The target was a bacterial tautomerase family protein: MSQVKLYGVREQLLPIRERLSDVVHSCVVDALQFPANKRAHRFFYLDKDDFYWPETASERYVILEFMMMEGRTVETKKRLIHLLYERVCEQLDLAVTDLEICILESPAHNWGFRGMTGDEIQLNYTITI

The starting binder was a nanobody, numbered sequentially: EVQLQESGGGLVQAGGSLRLSCAASGRSISRFDMGWFRQAPGKEREFVAEILRSGLYSYYADSVKGRFTISRDNAKNTVYLQMNSLKPEDTAVYYCAAKDFLSSEYSYWGQGTQVTVSS

Computed backbone of the complex, before any changes:
């Protein structure tokens, strides 16, 4: 399971939210081989005075935070990040300095879905991920 | 629609080198992630290498890391696979493939070129 939080300045992020969500999801489906119908994205629109960005960035600065279960290789996670830079920056006309990405992982037993822990579900549907 | 044509295959001694080319037509490959796959007789097709559309990032199967290099030249609409230190187990038909923009699957395939590595 991959959950995504998307942060940016309200006036910059709101107009692009649907396209950004589509592009990010395409990267998740590609890199993590997840089902295309499992999208969990949450947009955090910040007022300009509540969001600081690095000197190398602009008010278009976007932070992507991925939360996912442990188990992917380093190479898979790097490929996800590379795809995000390639697709998001190209499709949203966003500078690479305006995109920052963090992947946070936790063990399967720290996750809950449908009344079960993540390790209970893993036993039911696959080790093929 | 993009059409892909591989070339550069042949017979080579173990330890030798070959460079495969994949010429694309119909569309520019600049918007496509490109890959090489191979299939030995009686085996399933396997991933060899991938290069993303910018040309900045490449990925390899463990069996070829350090020996093979994928590259692209968007101006010539061509993708290459430099194969060094070839082994008999590299013997296969090699296929060029393209993954359309935002797709998770390779949708366009060439006809393949035979690479035979003799001991």
């Amino acid at each position: 399971m991959s959950q995504v939080k998307l942060y940016g300045v309200r006036e910059q992020l709101l107009p692009i939210r649907e396209r950004l969500s589509d592009v990010v999801h395409s990267c998740v489906v590609d890199a993590l081989q997840f089902p295309a119908n499992k999208r969990a994205h949450r947009f955090f629109y910040l007022d300009k005075d509540d969001f600081y960005w690095p000197e190398t960035a602009s008010e278009r600065y976007v932070i992507l935070e991925f939360m996912m279960m442990e188990g992917r290789t380093v190479e898979t996670k790097k490929r996800l990040i590379h795809l995000l830079y390639e697709r998001v920056c190209e499709q949203l006309d966003l500078a690479v300095t305006d995109l920052e990405i963090c992947i946070l992982e936790s063990p399967a037993h720290n996750w809950g879905f449908r009344g079960m822990t993540g390790d209970e579900i893993q036993l039911n549907y696959t080790i093929t991920i | 629609e993009v059409q892909l044509q591989e070339s550069g295959g042949g017979l080579v001694q173990a330890g030798g080198s070959l460079r495969l080319s994949c010429a694309a037509s119909g569309r520019s490959i600049s918007r496509f992630d490109m890959g090489w796959f191979r299939q030995a007789p009686g085996k399933e097709r396997e991933f060899v290498a991938e290069i993303l559309r910018s040309g900045l990032y490449s990925y390899y199967a463990d069996s070829v890391k350090g020996r093979f290099t994928i590259s692209r030249d968007n101006a010539k609409n061509t993708v290459y696979l430099q194969m060094n230190s070839l082994k008999p187990e590299d013997t296969a038909v090699y296929y060029c493939a393209a993954k359309d923009f935002l797709s998770s699957e390779y949708s366009y395939w060439g006809q393949g070129t035979q690479v035979t590595v003799s001991s």

All structures and binding effects described here were computed rather than measured.

The first mutant combined R53H, F101L and S104M, which together worsened predicted binding. In the starting binder, R53 in CDR2 formed a salt bridge with target E90, while in CDR3 F101 packed against target E90 and Q91, and S104 against target V29 and D30. The mutant had no reliable pose, and the loss could not be assigned to one mutation.

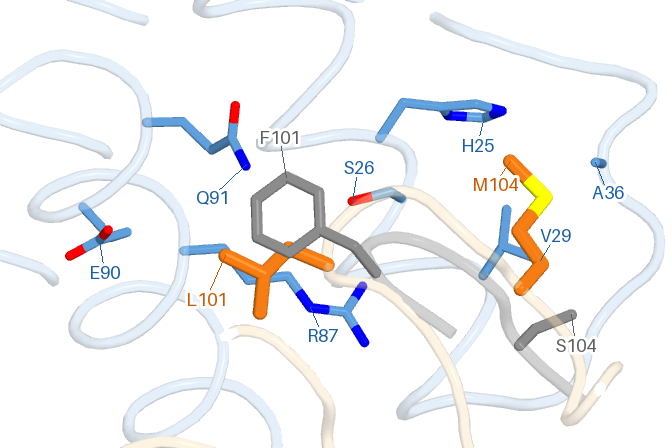
F101L and S104M near target V29, E90 and Q91, with old side chains gray, new ones orange and target residues blue. The close-ups each come from a single predicted structure, whose polar contacts are dashed; the discussion ignores those that don't recur across predictions.

On its own, R53H lowered predicted binding. Arginine had paired with target E90, although it also lay near the like charge of target R87. Histidine is shorter and mostly neutral, so the salt bridge may have been lost, but the modelled complex was too uncertain to show this.

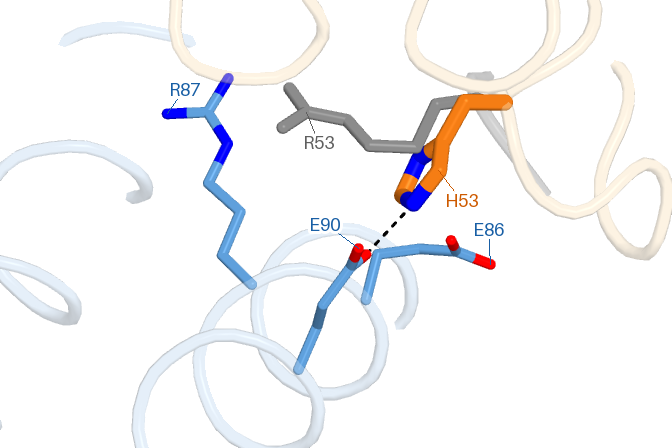
R53H with target E86, R87 and E90.

Computationally, the binder carrying S104Y bound comparably to the running best. Serine had touched target V29 and D30, whereas tyrosine kept V29 and reached A36 in place of D30. There was apparently room for an aromatic ring, but the exchange brought no clear benefit and was not kept.

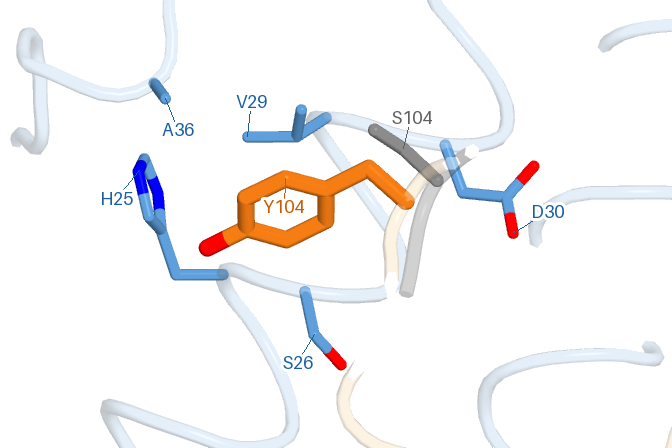
S104Y with target V29, D30 and A36.

Modelling suggested that, upon S54R, the binder lost much of its affinity. This CDR2 serine had hydrogen bonded to target E86 through both backbone and side chain. Arginine could in principle pair with glutamate, but no dependable pose emerged, suggesting that the close fit of a small hydroxyl mattered more than opposite charge.

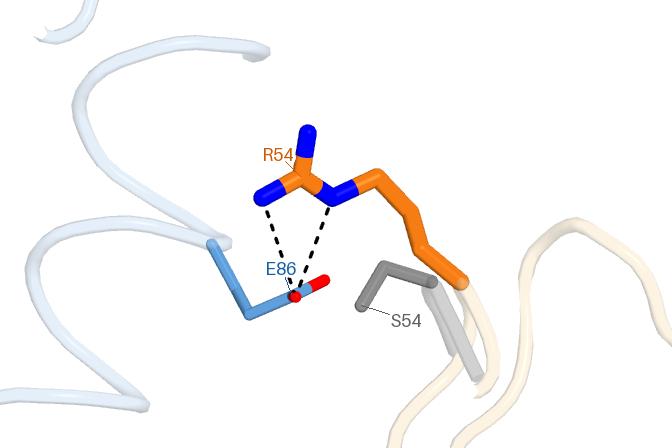
S54R with target E86.

The next mutation, L102Q, was predicted to hurt binding severely. In CDR3, L102 had rested against target V23, S26 and R87. Glutamine could not be placed with confidence, but its polar amide was probably a poor substitute for leucine against valine and the aliphatic part of arginine.

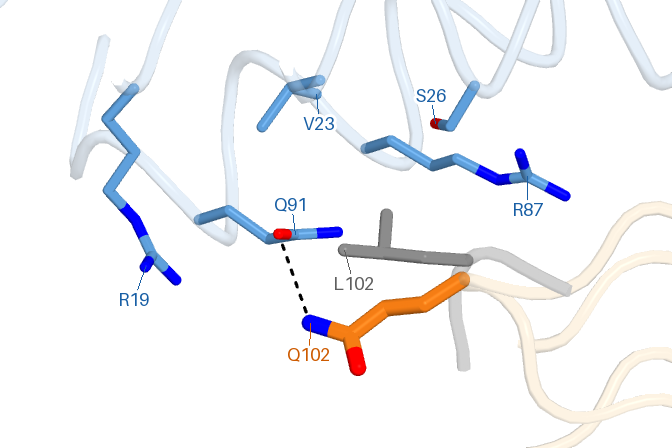
L102Q with target V23, S26 and R87.

With Y59K, L102F and S103T, the modelled interaction was strongly undermined. In CDR2, Y59 had packed against target E75 and R79 and hydrogen bonded to H82, while the backbone of binder S103 bonded to target R87. Lysine may have repelled target R79, or the bulkier CDR3 residues may have fitted poorly, but no trustworthy pose was available to distinguish these effects.

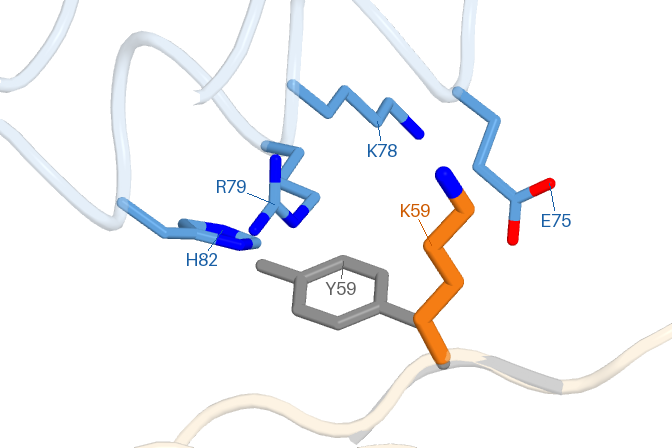
Y59K, overlaid on the earlier pose, with target E75, R79 and H82.

The single mutation Y59F worsened predicted binding. Phenylalanine preserved the ring but lacked the hydroxyl needed for the hydrogen bond to target H82. Although the mutant's contacts were unresolved, so small a change pointed to a useful role for that hydroxyl.

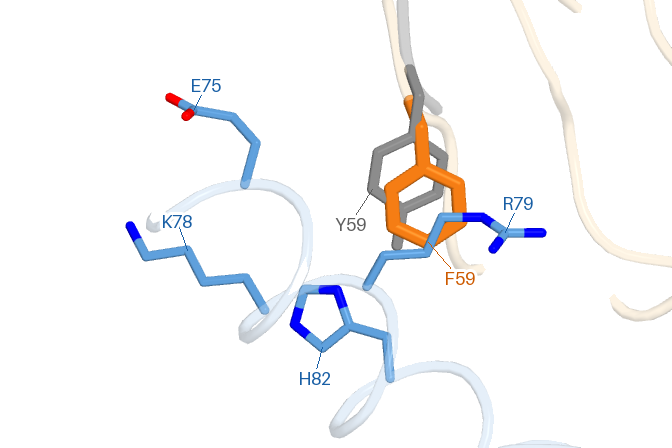
Y59F with target E75, R79 and H82.

Together, L52M, Y57F and K99G sharply lowered predicted binding. In CDR2, L52 had lain against target H82, L83 and E86, and Y57 against H82 and E86. In CDR3, K99 had formed a salt bridge with target D30 while sitting near target R79. Glycine could not keep that bridge and may have loosened the loop, though its share of the loss was unknown and the pose uncertain.

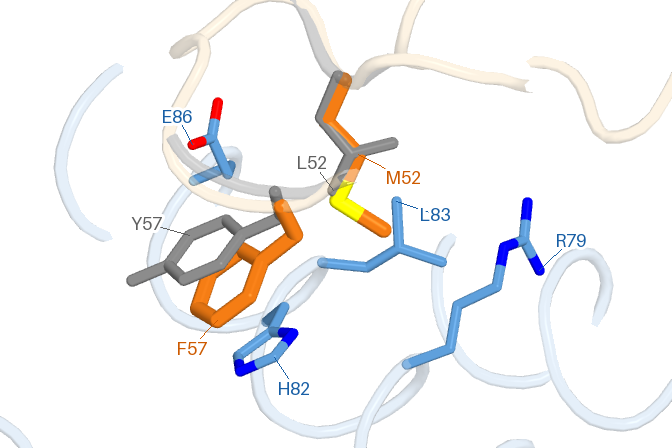
L52M and Y57F, overlaid on the earlier pose, with target H82, L83 and E86.

In the calculations, the binder carrying Y59H bound far less favorably than the running best. No well-defined complex was obtained. Histidine has neither the reach of tyrosine's hydroxyl nor its broad ring, so it may have compromised both the bond to target H82 and the packing against E75 and R79, which would explain a larger loss than with phenylalanine.

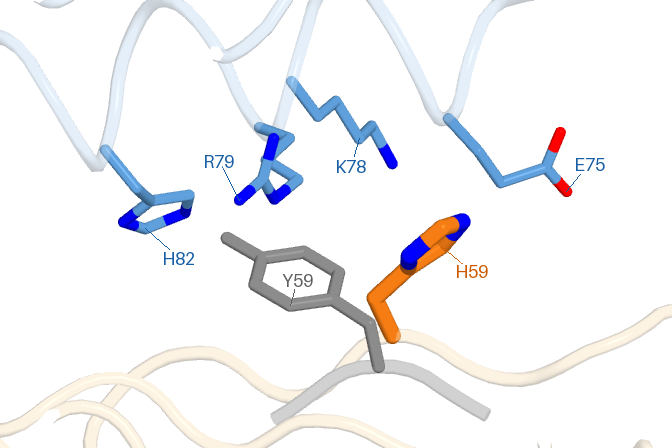
Y59H with target E75, R79 and H82.

Modelling indicated that, upon S104V, the binder lost affinity. It was unclear what replaced serine's contacts with target V29 and D30. Because tyrosine had been tolerated, size alone was an unlikely cause. Valine's branching next to the backbone, or its lack of a hydroxyl, was more plausible.

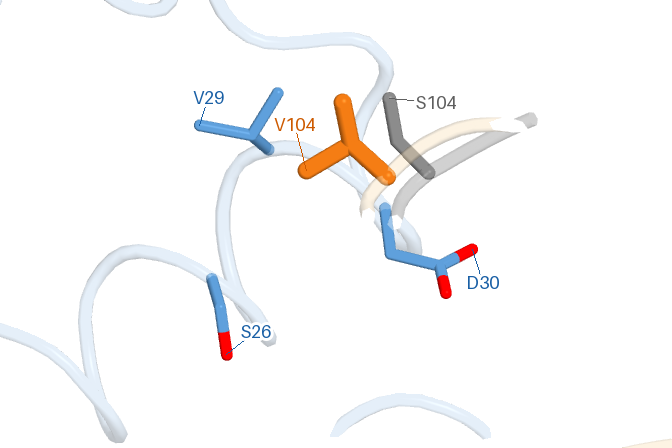
S104V with target S26, V29 and D30.

Another mutant carried L52D, L56V and Y59W, which were predicted to hurt binding greatly. Its placement was uncertain, but aspartate would put a negative charge where leucine had packed against target L83 and E86, and tryptophan lacks the hydroxyl that had reached target H82. Binder L56, also in CDR2, had made no persistent contact, though an indirect effect remained possible.

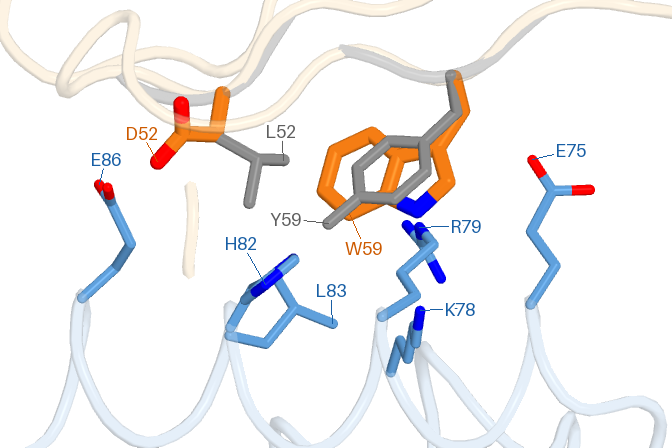
Y59W and L52D, overlaid on the earlier pose, with target R79, H82, L83 and E86.

Owing to D33V, L52H and S104Y, the computed interaction was much weakened. No credible pose was found. In CDR1, D33 had formed a salt bridge with target R87 that valine could not make, and histidine brought polarity to a packing position beside target L83. Since S104Y alone had been neutral, the other two mutations were the likelier causes.

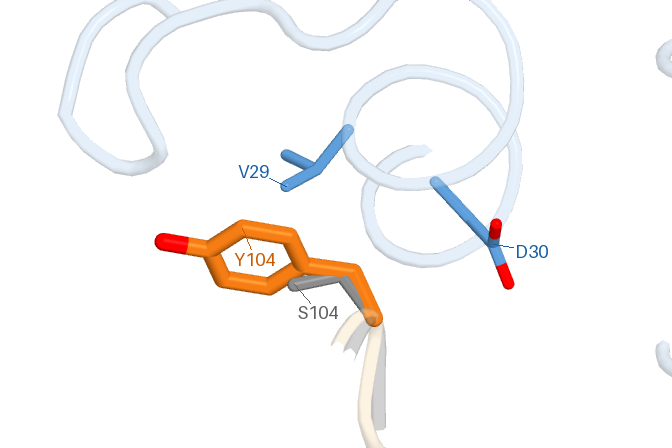
S104Y, overlaid on the earlier pose, with target V29 and D30.

The combination of L52A, S54Y and L102I markedly worsened predicted binding. It shortened the side chain facing target H82 and L83, replaced the small hydrogen-bonding partner of target E86 with a large ring, and reshaped the residue beside target V23. Any of these could have contributed, and the new contacts could not be established.

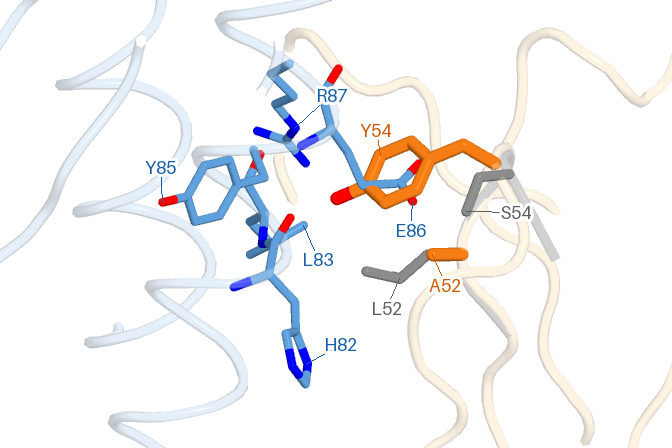
S54Y and L52A, overlaid on the earlier pose, with target H82, L83 and E86.

Jointly, L52M, Y59D and F101Y lowered predicted binding steeply, leaving no settled pose. Aspartate removed the ring at binder position 59 and would bring a like charge toward target E75, a plausible liability given the earlier losses there. The effects of methionine near target L83 and tyrosine near target E90 and Q91 were not isolated. The starting binder remained the running best.

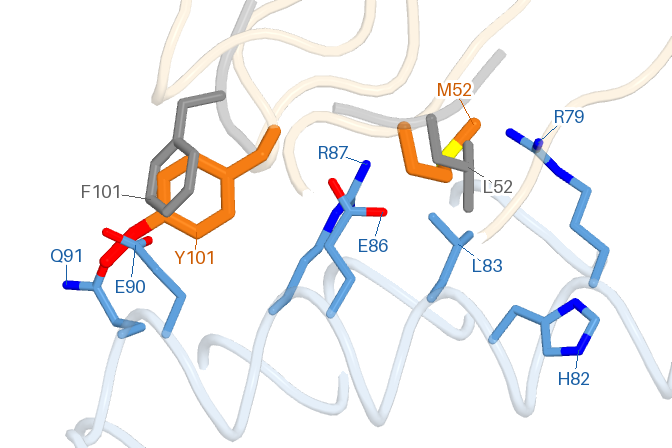
F101Y and L52M with target H82, L83, E90 and Q91.

Computationally, the binder carrying D33E bound more favorably than the running best. Like aspartate, glutamate formed a salt bridge with target R87 while lying near the negative charge of target D30. Elsewhere, binder R53 gained packing against target E90, and binder D62 came near the like charge of target E75. The longer side chain may have improved the bridge's geometry, although the contacts did not clearly explain the gain. This mutant became the running best.

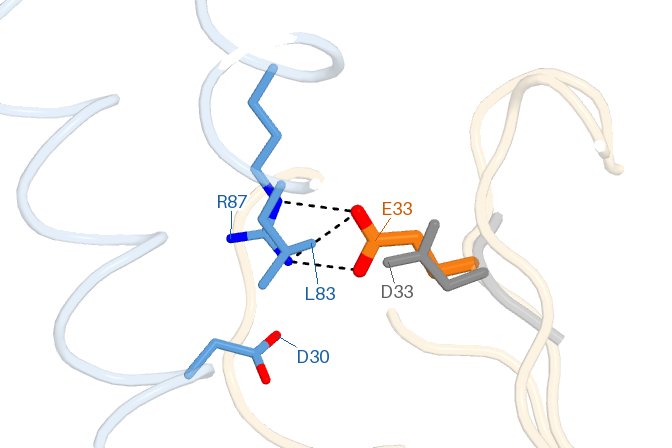
D33E with target D30, L83 and R87.

Modelling suggested that, upon addition of S103E to this background, the binder lost affinity. The hydrogen bond from this CDR3 residue's backbone to target R87 persisted, and the new carboxylate found no salt bridge. The contacts thus left the loss unexplained, and serine was retained.

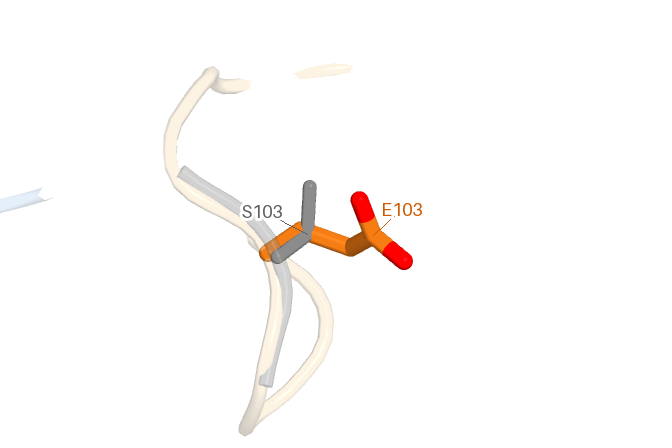
S103E, with no target residue close enough to be drawn.

The mutation F101H was predicted to hurt binding. In the running best, F101 packed against target Q91. Histidine kept that contact and added a hydrogen bond to Q91, and binder D62 no longer lay near target E75. However, binder L102 lost its packing against target R87, which may have outweighed these apparent benefits. Phenylalanine was retained.

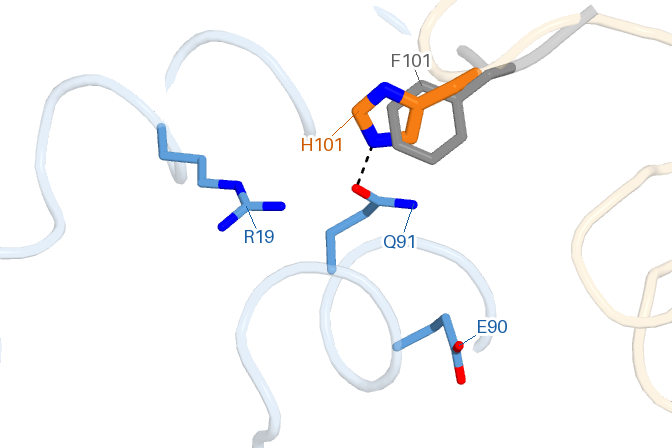
F101H with target R19, E90 and Q91.

With R31L, R53H and E105I, the modelled interaction was greatly reinforced. In CDR1, R31 had made no lasting contact, whereas leucine packed against target E90. Binder H53 gave up arginine's salt bridge to E90 but packed against target E86 and E90 and formed hydrogen bonds with E86, including to its backbone. Position 105 in CDR3 had no stable contact before or after. Because R53H alone had been unfavorable in the starting binder, its effect may have depended on E33 or the accompanying mutations, and none could be credited individually. All three were kept.

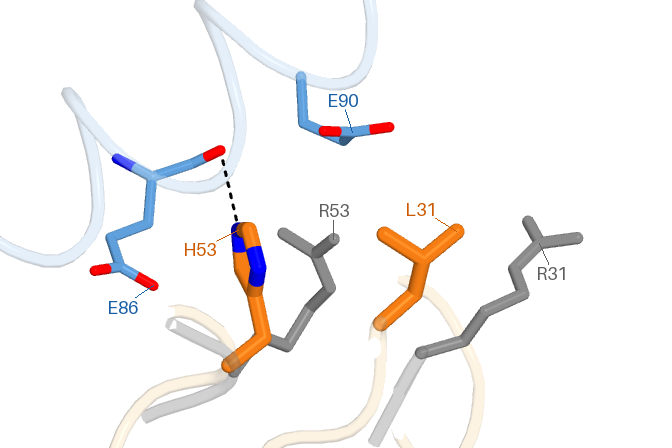
R53H and R31L with target E86 and E90.

The best design overall carried R31L, D33E, R53H and E105I, had a confidently modelled interface, and was predicted to bind far better than the starting binder: EVQLQESGGGLVQAGGSLRLSCAASGRSISLFEMGWFRQAPGKEREFVAEILHSGLYSYYADSVKGRFTISRDNAKNTVYLQMNSLKPEDTAVYYCAAKDFLSSIYSYWGQGTQVTVSS

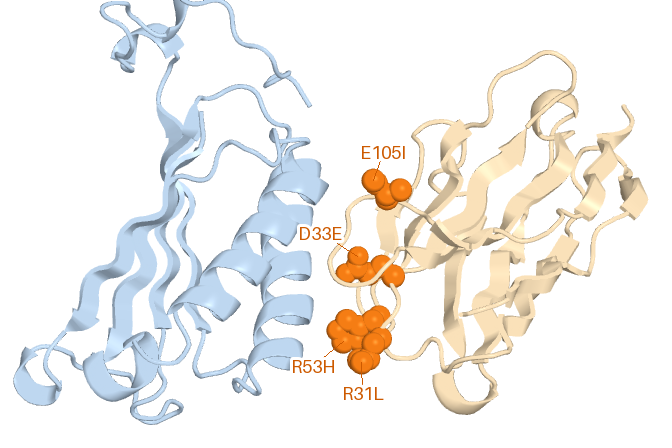
The final complex, with the target pale blue, the binder pale orange and side chains that differ from the start as orange spheres.

Overall, the predictions favored a binder that combined salt bridges with close packing on the target's charged helices. Binder E33 and E50 paired with target R87 and R79, respectively, and binder K65 and K99 with target E75 and D30, with glutamate preferred to aspartate at position 33. Binder L52 and Y57 covered target H82 and E86, although they were mutated only in combinations. L31 and H53 engaged the patch around target E86 and E90, and were favored as a set with I105 in the E33 background.

Single mutations supported a small hydrogen-bonding serine at binder position 54, tyrosine's ring and hydroxyl at 59, and hydrophobic phenylalanine and leucine at 101 and 102. Position 104 accepted serine or tyrosine. The predictions disfavored arginine at 54, phenylalanine or histidine at 59, the polar replacements tried at 101 and 102, glutamate at 103, valine at 104, and histidine at 53 as a lone change to the starting binder.